# Reading an antibody interface with toxin RelG

The starting design is an antibody Fv that sits across a mostly helical face of the bacterial toxin RelG. All structures here are computed, and every verdict on binding comes from a prediction about the interface, not a measurement.

Target: MRAQGHPWKLEFRAGAQRALEGLAQRNPHIASKLIQKIQWLRKNVDSIRHEKLRGREEYSLHFGQYRVLYELDWTQQRIVIVRVGAHNAAYRG

Starting design: VH: EVQLQQSGVELVRAGSSVKMSCKASGYSVTGQWNNWVKQRPGQGLEWIGYNLPIFKALTYNEKFKGKTTLTVDKSSNTAYMQLRSLTSEDSAVYFCARVAIYSEDPMREYWGQGTTLTVSS VL: DIQMTQIPSSLSASLGDRVSISCRASQDVDIFLNWYQQKPDGTIKLLIYFANELQSGVPSRFSGSGSGTDYSLTISNLEQEDIATYFCQQLGGETYTFGGGTKLEIK

Here is the predicted structure of the unmutated complex.
Amino acid sequence: MRAQGHPWKLEFRAGAQRALEGLAQRNPHIASKLIQKIQWLRKNVDSIRHEKLRGREEYSLHFGQYRVLYELDWTQQRIVIVRVGAHNAAYRG
Amino acid sequence: EVQLQQSGVELVRAGSSVKMSCKASGYSVTGQWNNWVKQRPGQGLEWIGYNLPIFKALTYNEKFKGKTTLTVDKSSNTAYMQLRSLTSEDSAVYFCARVAIYSEDPMREYWGQGTTLTVSS
Amino acid sequence: DIQMTQIPSSLSASLGDRVSISCRASQDVDIFLNWYQQKPDGTIKLLIYFANELQSGVPSRFSGSGSGTDYSLTISNLEQEDIATYFCQQLGGETYTFGGGTKLEIK
């Protein structure tokens, strides 16, 4: 069974990593659901409408009051999780 | 096919503690949800908790807080579960299950064979 | 905790049959719902995740459906190797609760 060509590869930028670490300490079930949504995104990159941020390279995935900012590398089929945060905090930077 | 290797059968006295292991070859424990599940004889499954080291995430089912401690050893690629203050209600098969975050198949889940714990009076 | 009601608790069917097992959650679990198979020797494997996604290596005669609170597992063209107990598990809440299980027998 080939694993390639289905889910996209996954990478976390340092800021996203630290944000998820902090969230896991404060509200572990929310962190778990965000990570599950990121795994869902890997499977569904080709089938969903990505919300691009105006004037930026990033896209936004929404979960309640939380946002996950990510970039897509179509050449390598890789998702880079850039930032995670509540409300507009994820958009700063 | 990948399998998780769990420690063997445990026979222990009530009131003592036990520490079980779960080791995988080829996959790093740091990038995995290291889940634990309890099954008493003839009964269903109970989720105990997980350890996800990459995000320093450690979550317990409230029922098992105080009873269990979940740890990982990155150097041996092994996840551990310790149960304390054992009673006969702790007699069960304990499974580990790992979901690899970086795997090619997201949410791909591997199960160990189970560790049978028997608690004697 | 989200309660999972799984029905039926046991099921007897013939080779080649099509059967369905249902799980109802006490709260919306979105699509965070898994199905597992436990063989008589005690071994467990994941069949389906995200309600309807087949794990690699699982035969296509297994399928999942549902959303919100109501989910089902369908097994088409039953084979002898499908003798097992089947469990659902929700991962949408704080505690990842399992359904009570469905023991499948081939008559």
């Amino acid at each position: 069974m080939r694993a390639q060509g289905h889910p996209w590869k996954l990478e976390f930028r340092a800021g996203a990593q630290r944000a998820l670490e902090g969230l896991a300490q404060r509200n572990p079930h929310i962190a778990s659901k965000l990570i599950q949504k990121i795994q869902w995104l890997r499977k569904n990159v080709d089938s969903i409408r990505h919300e691009k941020l105006r004037g930026r390279e990033e896209y936004s995935l929404h979960f309640g009051q939380y946002r996950v900012l990510y970039e897509l590398d179509w050449t390598q089929q890789r998702i880079v999780i850039v930032r995670v945060g509540a409300h507009n905090a994820a958009y700063r930077g | 096919e990948v399998q998780l290797q769990q420690s063997g059968v445990e026979l222990v006295r009530a009131g003592s503690s036990v520490k079980m292991s779960c080791k995988a070859s080829g996959y790093s424990v740091t990038g995995q949800w290291n889940n634990w599940v309890k099954q008493r004889p003839g009964q269903g499954l109970e989720w105990i908790g997980y350890n996800l080291p990459i995000f320093k995430a450690l979550t317990y089912n409230e029922k098992f807080k105080g009873k269990t401690t979940l740890t990982v050893d990155k150097s041996s690629n092994t996840a551990y579960m310790q149960l304390r203050s054992l009673t006969s209600e702790d007699s069960a098969v304990y499974f580990c299950a790992r979901v690899a975050i970086y795997s090619e198949d997201p949410m791909r889940e591997y199960w160990g064979q189970g560790t049978t714990l028997t608690v004697s009076s | 905790d989200i309660q999972m009601t799984q029905i039926p608790s046991s099921l007897s069917a013939s080779l080649g049959d099509r059967v369905s097992i249902s799980c109802r959650a006490s709260q919306d679990v979105d699509i965070f719902l898994n199905w597992y198979q436990q063989k008589p020797d005690g071994t467990i494997k994941l069949l389906i995740y995200f309600a309807n996604e087949l794990q690699s290596g699982v035969p296509s005669r297994f399928s999942g459906s549902g959303s919100g609170t109501d989910y089902s597992l369908t097994i088409s063209n039953l084979e002898q190797e499908d003798i097992a107990t089947y469990f659902c598990q929700q991962l949408g809440g704080e505690t990842y609760t399992f359904g009570g299980g469905t023991k499948l027998e081939i008559k």

Numbering runs sequentially along each chain. Binder residues are marked heavy or light; all others belong to RelG.

Heavy Phe55, in CDR-H2, lies against Phe12, Gln17, Leu20 and Ile35. CDR-H3 lays heavy Tyr102 on the strand residues Leu10 and Phe12 and makes backbone hydrogen bonds to Gln39 and Arg42. Light Phe32 and light Phe50 cover the helix from Lys33 to Trp40, and light Glu53 pairs with Lys43. Each mutant is built on the template, the best design so far.

## 1. Heavy F55L, light G93Y

Carrying heavy F55L and light G93Y, the binder is predicted to bind far worse than the template. No reliable pose emerges, so the new contacts are unknown. Leucine may cover the Phe12, Leu20 and Ile35 patch less fully than a ring, or tyrosine may crowd CDR-L3 where glycine only grazed His29.

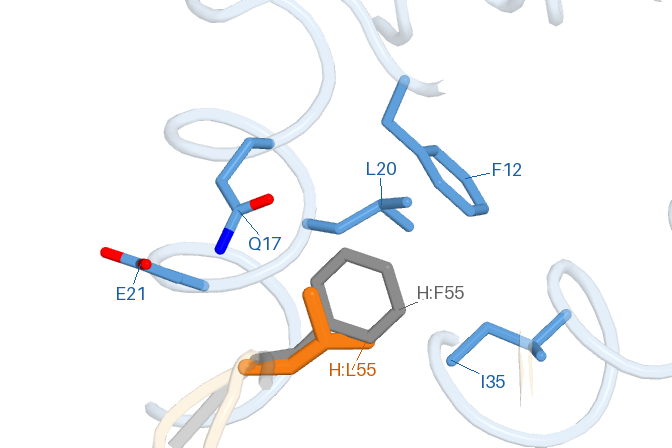
Heavy F55L, overlaid on the template's pose near Phe12, Leu20 and Ile35, with the old side chain gray, the new orange and target residues blue. In every panel, a dashed line is a polar contact in that particular model; the text goes by what most predictions agree on, which may be fewer bonds.

## 2. Heavy Y102F, light E53S

Consider heavy Y102F with light E53S, a pair that improves predicted binding. Heavy Phe102 keeps Leu10 and Phe12 while shedding a hydroxyl, which plausibly suits these nonpolar neighbours. Light Ser53 gives up the Lys43 salt bridge, and heavy Pro106 gains contact with Arg42. The credit cannot be divided here, and both replacements enter the template.

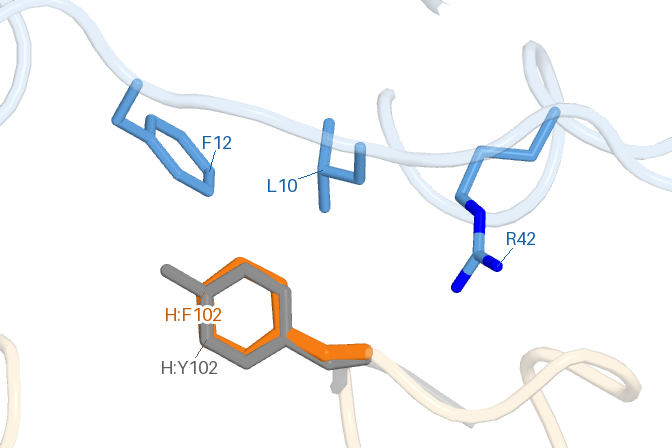
Heavy Y102F beside Leu10, Phe12 and Arg42.

## 3. Heavy E104P

For this binder, heavy E104P is predicted to be roughly neutral. Glutamate and proline alike only brush Pro7 and Arg42, so this CDR-H3 charge seems to contribute little. The template stands.

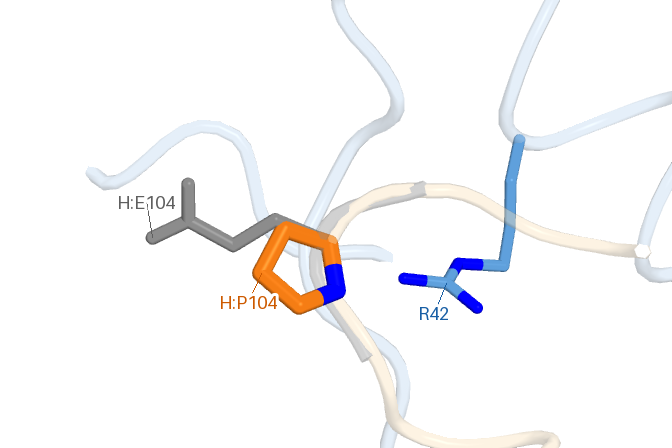
Heavy E104P near Arg42.

## 4. Light F32S, light E94T

Against the template, light F32S with light E94T comes out far lower in predicted binding, with no dependable pose. Light Phe32 rested on Gln36 and Lys37, and light Glu94 on His29. Serine cannot supply a ring's broad surface, a likely cost, though threonine may share the blame.

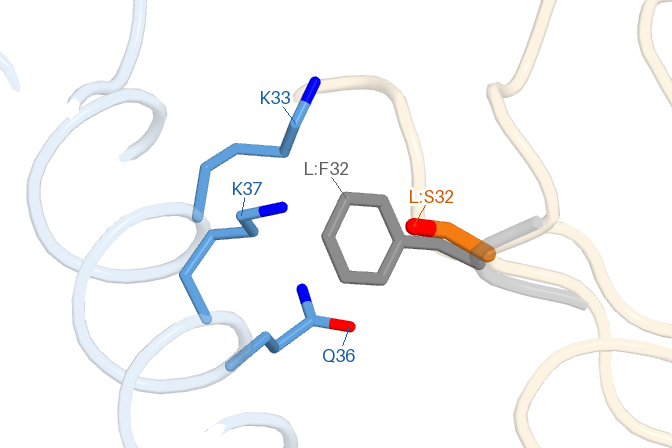
Light F32S, overlaid on the template's pose beside Lys33, Gln36 and Lys37.

## 5. Heavy I101V, light L91T, E94K and Y96W

Computed against the template, heavy I101V with light L91T, E94K and Y96W favors binding. Heavy Val101 keeps the backbone bonds to Gln39 and Arg42 and now meets Ile35. Light Thr91 adds a hydrogen bond to Gln36 alongside the backbone one, as a hydroxyl can and leucine cannot. Light Lys94 still lies on His29 despite the reversed charge.

Light Trp96 loses tyrosine's bond to Ser32, but heavy Trp33 and heavy Tyr50 now bond to that serine. Heavy Ile54 settles against Gln17, while heavy Phe102 slips off Leu10. No replacement can be singled out, and all four go forward.

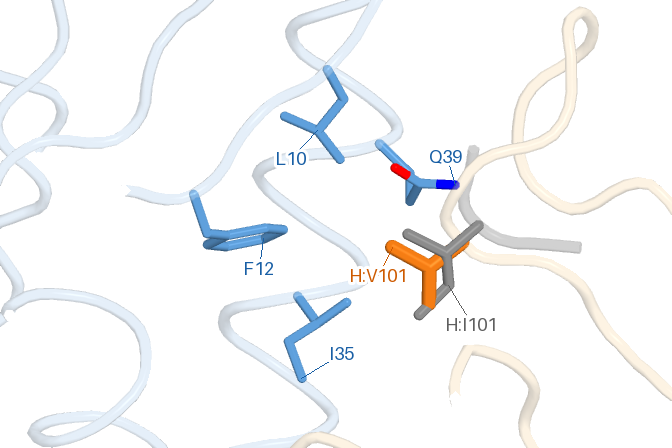
Heavy I101V among Leu10, Phe12, Ile35 and Gln39.

## 6. Heavy I54V

For heavy I54V, the prediction is essentially no change in affinity. The shorter side chain stops packing against Gln17, but the backbone hydrogen bond, which needs no particular side chain, survives. The template keeps isoleucine.

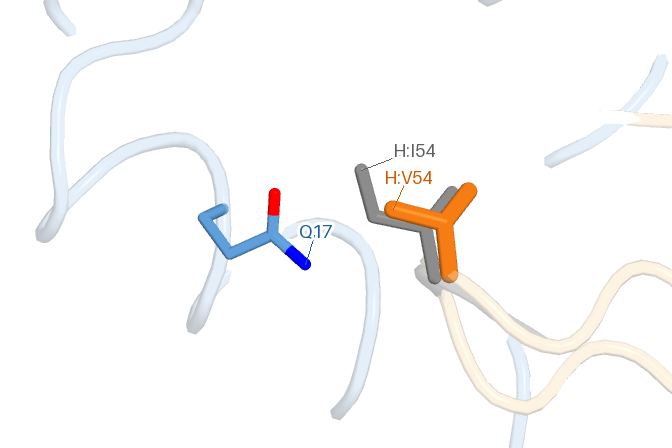
Heavy I54V next to Gln17.

## 7. Heavy I54L

Carrying heavy I54L, the binder is about unchanged in predicted binding. Again the packing on Gln17 goes and the backbone bond stays, while heavy Phe102 recovers Leu10. The main chain appears to do the work here, and leucine is not adopted.

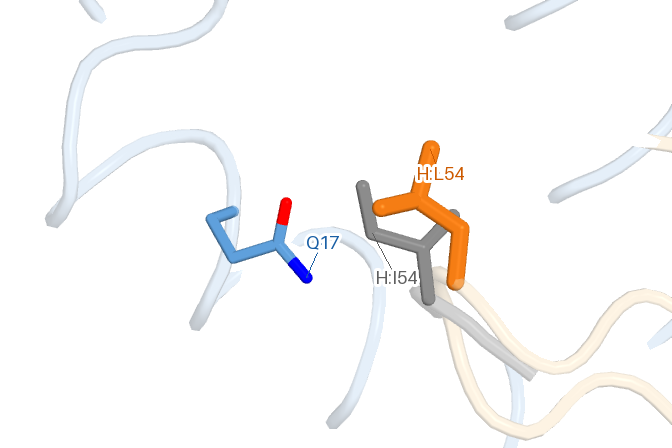
Heavy I54L next to Gln17.

## 8. Heavy A57L

Consider heavy A57L, which strengthens modelled binding. Alanine in this CDR-H2 position hardly reached Ala24 and Pro28; leucine rests on both and on Ser32. Heavy Leu52 also gains Ile35, although heavy Trp33 loses its Ser32 bond, heavy Ile54 its Gln17 packing and heavy Val101 its Ile35 contact.

This lone replacement earns the credit, probably by covering a largely nonpolar surface that a methyl group left open. It joins the template.

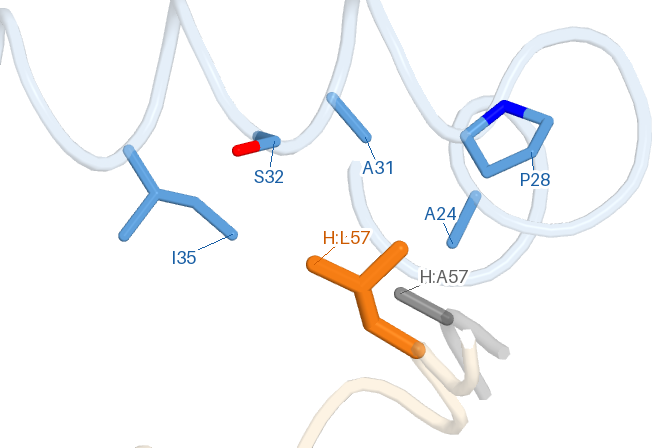
Heavy A57L against Ala24, Pro28 and Ser32.

## 9. Heavy F55S, light D30E

Together, heavy F55S and light D30E are predicted to hinder binding. Heavy Ser55 only skims Leu20, Glu21, Ala24 and Ile35, and leaves Phe12 altogether. Light position 30 is marginal with either acid, so uncovering the hydrophobic patch is the likelier cause. A new bond from light Tyr49 to Lys43 does not compensate.

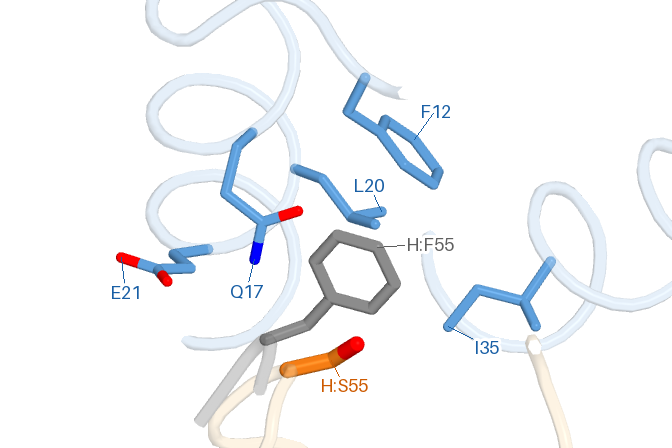
Heavy F55S facing Phe12, Leu20 and Ile35.

## 10. Heavy I54G, F55I, A100L and F102I

Set beside the template, the mutant with heavy I54G, F55I, A100L and F102I has weaker predicted binding. Heavy Gly54 retains the backbone bond to Gln17, but heavy Leu100 loses alanine's to Gln39. Heavy Ile55 holds Leu20 and Ile35 without Phe12 or Gln17, and heavy Ile102, replacing a ring that covered Leu10 and Phe12, scarcely reaches the latter. Phe12 thus loses both aromatic partners, suggesting that shape matters as well as hydrophobicity.

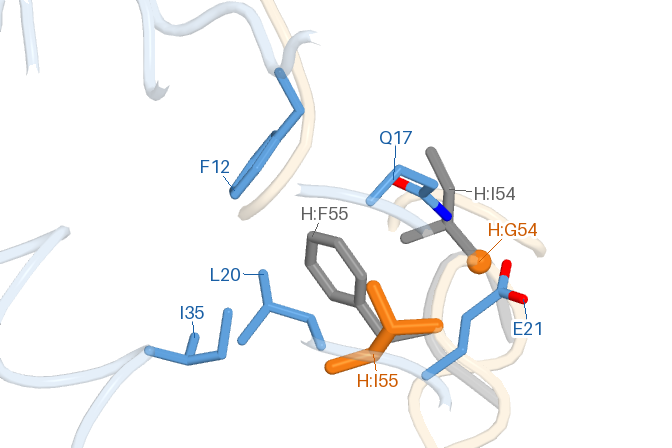
Heavy F55I and I54G near Phe12, Gln17, Leu20 and Ile35.

## 11. Heavy Y50N, F55I and R108L, light F32R

The computed outcome of heavy Y50N, F55I and R108L with light F32R is strongly negative for binding. The model finds no convincing pose. Heavy Arg108 was peripheral, but heavy Tyr50 bonded to Ser32, heavy Phe55 covered the hydrophobic patch, and light Phe32 lay on Lys33 and Gln36. Losing three rings may be too much, and arginine near Lys33 could add repulsion.

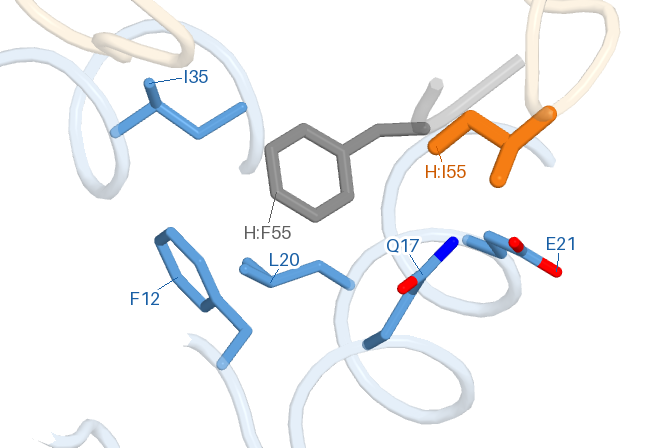
Heavy F55I, overlaid on the template's pose beside Phe12, Leu20 and Ile35.

## 12. Light S53E

For light S53E, predicted affinity stays about the same. The restored glutamate grazes Trp40, Lys43 and Asn44 without remaking the salt bridge, while light Tyr49 bonds to Lys43. Serine stays. This indifference hints that heavy Y102F drove the gain in mutant 2, though the background has since changed.

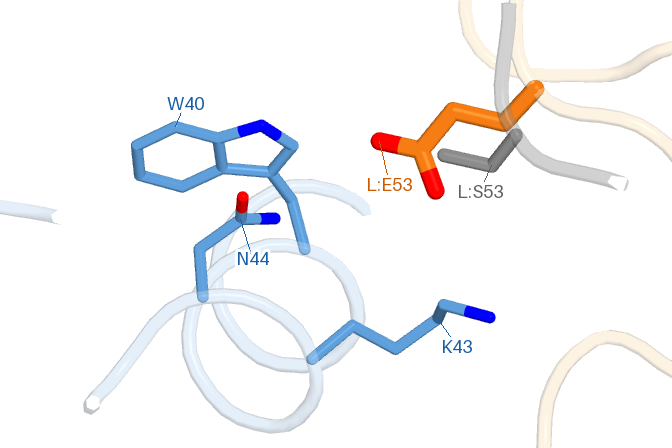
Light S53E near Trp40, Lys43 and Asn44.

## 13. Heavy L52T and F102R, light T91A and G93A

Carrying heavy L52T and F102R with light T91A and G93A, the binder is severely impaired in predicted binding. Heavy Thr52 leaves Ile35, light Ala91 keeps only the backbone bond to Gln36, and light Ala93 makes no lasting contact. Heavy Arg102 abandons Phe12, placing a charge by nonpolar Leu10 and like-charged Arg42, plausibly a poor match. Heavy Val101 also loses its Arg42 bond. Added backbone bonds to Gln25 and Lys33 do not offset these losses.

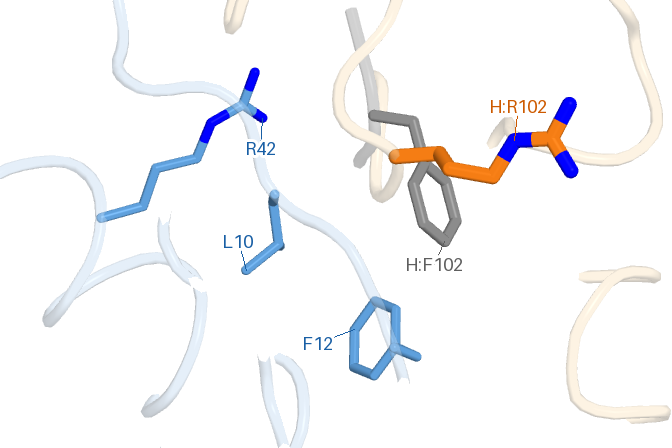
Heavy F102R beside Leu10, Phe12 and Arg42.

## 14. Light V29I

Consider light V29I, which leaves predicted binding much as it was. Neither side chain in this CDR-L1 position holds a contact with RelG, so the extra carbon presumably has nothing to add. Valine remains.

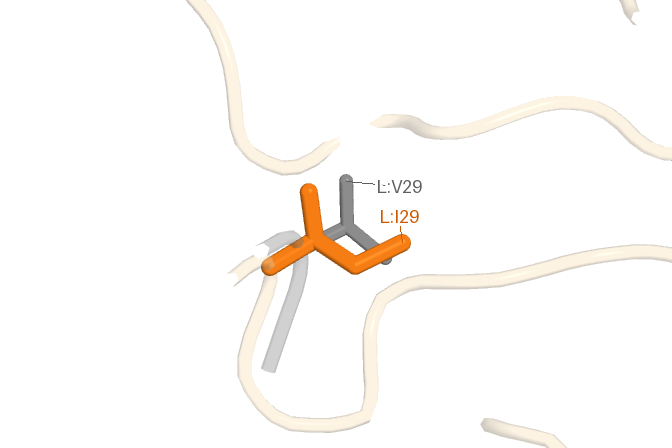
Light V29I, with no target residue close enough to draw.

## 15. Heavy S103G, light S53E

For this binder, heavy S103G with light S53E is close to neutral in the prediction. Heavy Gly103 preserves the backbone bond to Arg42, so the serine hydroxyl looks dispensable, and light Glu53 again only brushes Lys43. Contacts gained elsewhere with Gln25, Ile35 and Lys43 bring no evident benefit, and the template is unchanged.

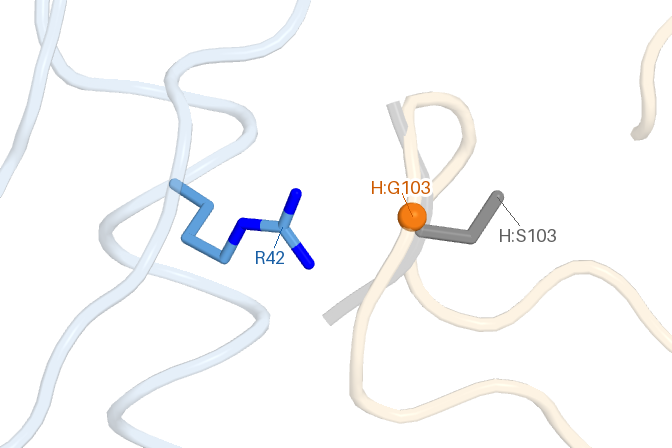
Heavy S103G next to Arg42.

## 16. Heavy L57T, light F50L

Compared with the template, heavy L57T with light F50L falls far lower in predicted binding. Heavy Thr57 keeps Pro28 but loses Ala24 and Ser32; light Leu50 keeps Trp40 but loses Gln39. Heavy Leu52 also leaves Ile35, while heavy Pro106 picks up Gln39 and Lys43. Both smaller side chains cover less of RelG, and either could account for the drop.

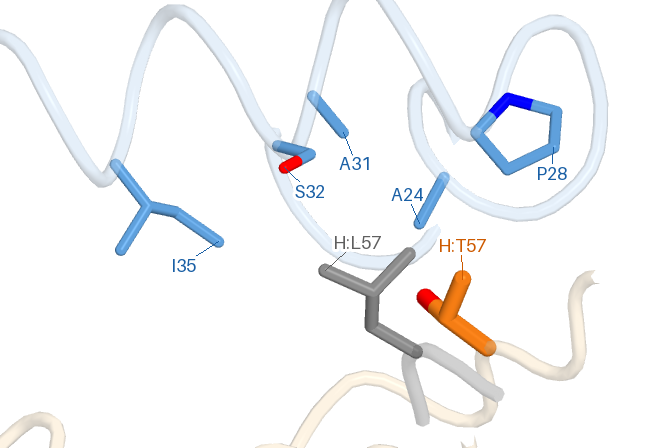
Heavy L57T near Ala24, Pro28 and Ser32.

## What RelG wants from a binder

The best design is mutant 8, with heavy A57L, I101V and Y102F and light E53S, L91T, E94K and Y96W. It is predicted to bind far better than the start, through a confidently modelled interface.

Final design: VH: EVQLQQSGVELVRAGSSVKMSCKASGYSVTGQWNNWVKQRPGQGLEWIGYNLPIFKLLTYNEKFKGKTTLTVDKSSNTAYMQLRSLTSEDSAVYFCARVAVFSEDPMREYWGQGTTLTVSS VL: DIQMTQIPSSLSASLGDRVSISCRASQDVDIFLNWYQQKPDGTIKLLIYFANSLQSGVPSRFSGSGSGTDYSLTISNLEQEDIATYFCQQTGGKTWTFGGGTKLEIK

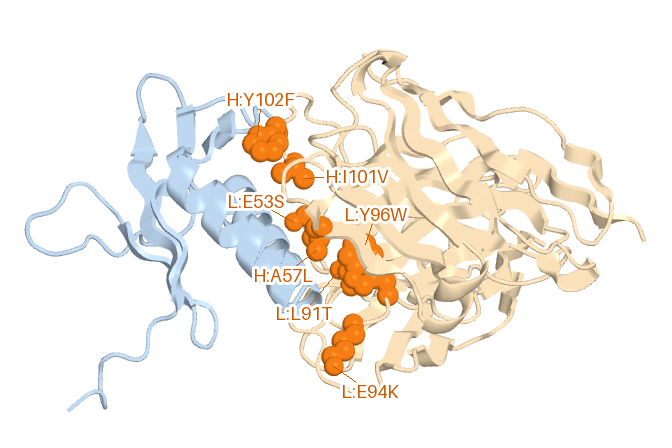
The final complex, with RelG pale blue, the binder pale orange and side chains that differ from the start as orange spheres.

The predictions favor broad nonpolar cover: phenylalanines at heavy 55 and 102 over Leu10, Phe12, Leu20 and Ile35, and leucine at heavy 57 over Ala24 and Pro28. They also favor rings at light 32 and 50 along the Lys33 to Trp40 helix. Heavy Leu57 is the only gain shown in isolation; the case for the rings rests on combined replacements.

Among polar contacts, the favored design has hydrogen bonds from heavy Tyr50 to Ser32 and light Thr91 to Gln36, plus backbone bonds from heavy 54 to Gln17 and from CDR-H3 to Gln39 and Arg42. Heavy 54, 103 and 104 and light 29 and 53 show some latitude in side chain.

The predictions argue against trading the interface rings for aliphatic, small polar or charged side chains, and against shortening heavy Leu57. An acid offered to Lys43 from light 53 brings no predicted reward.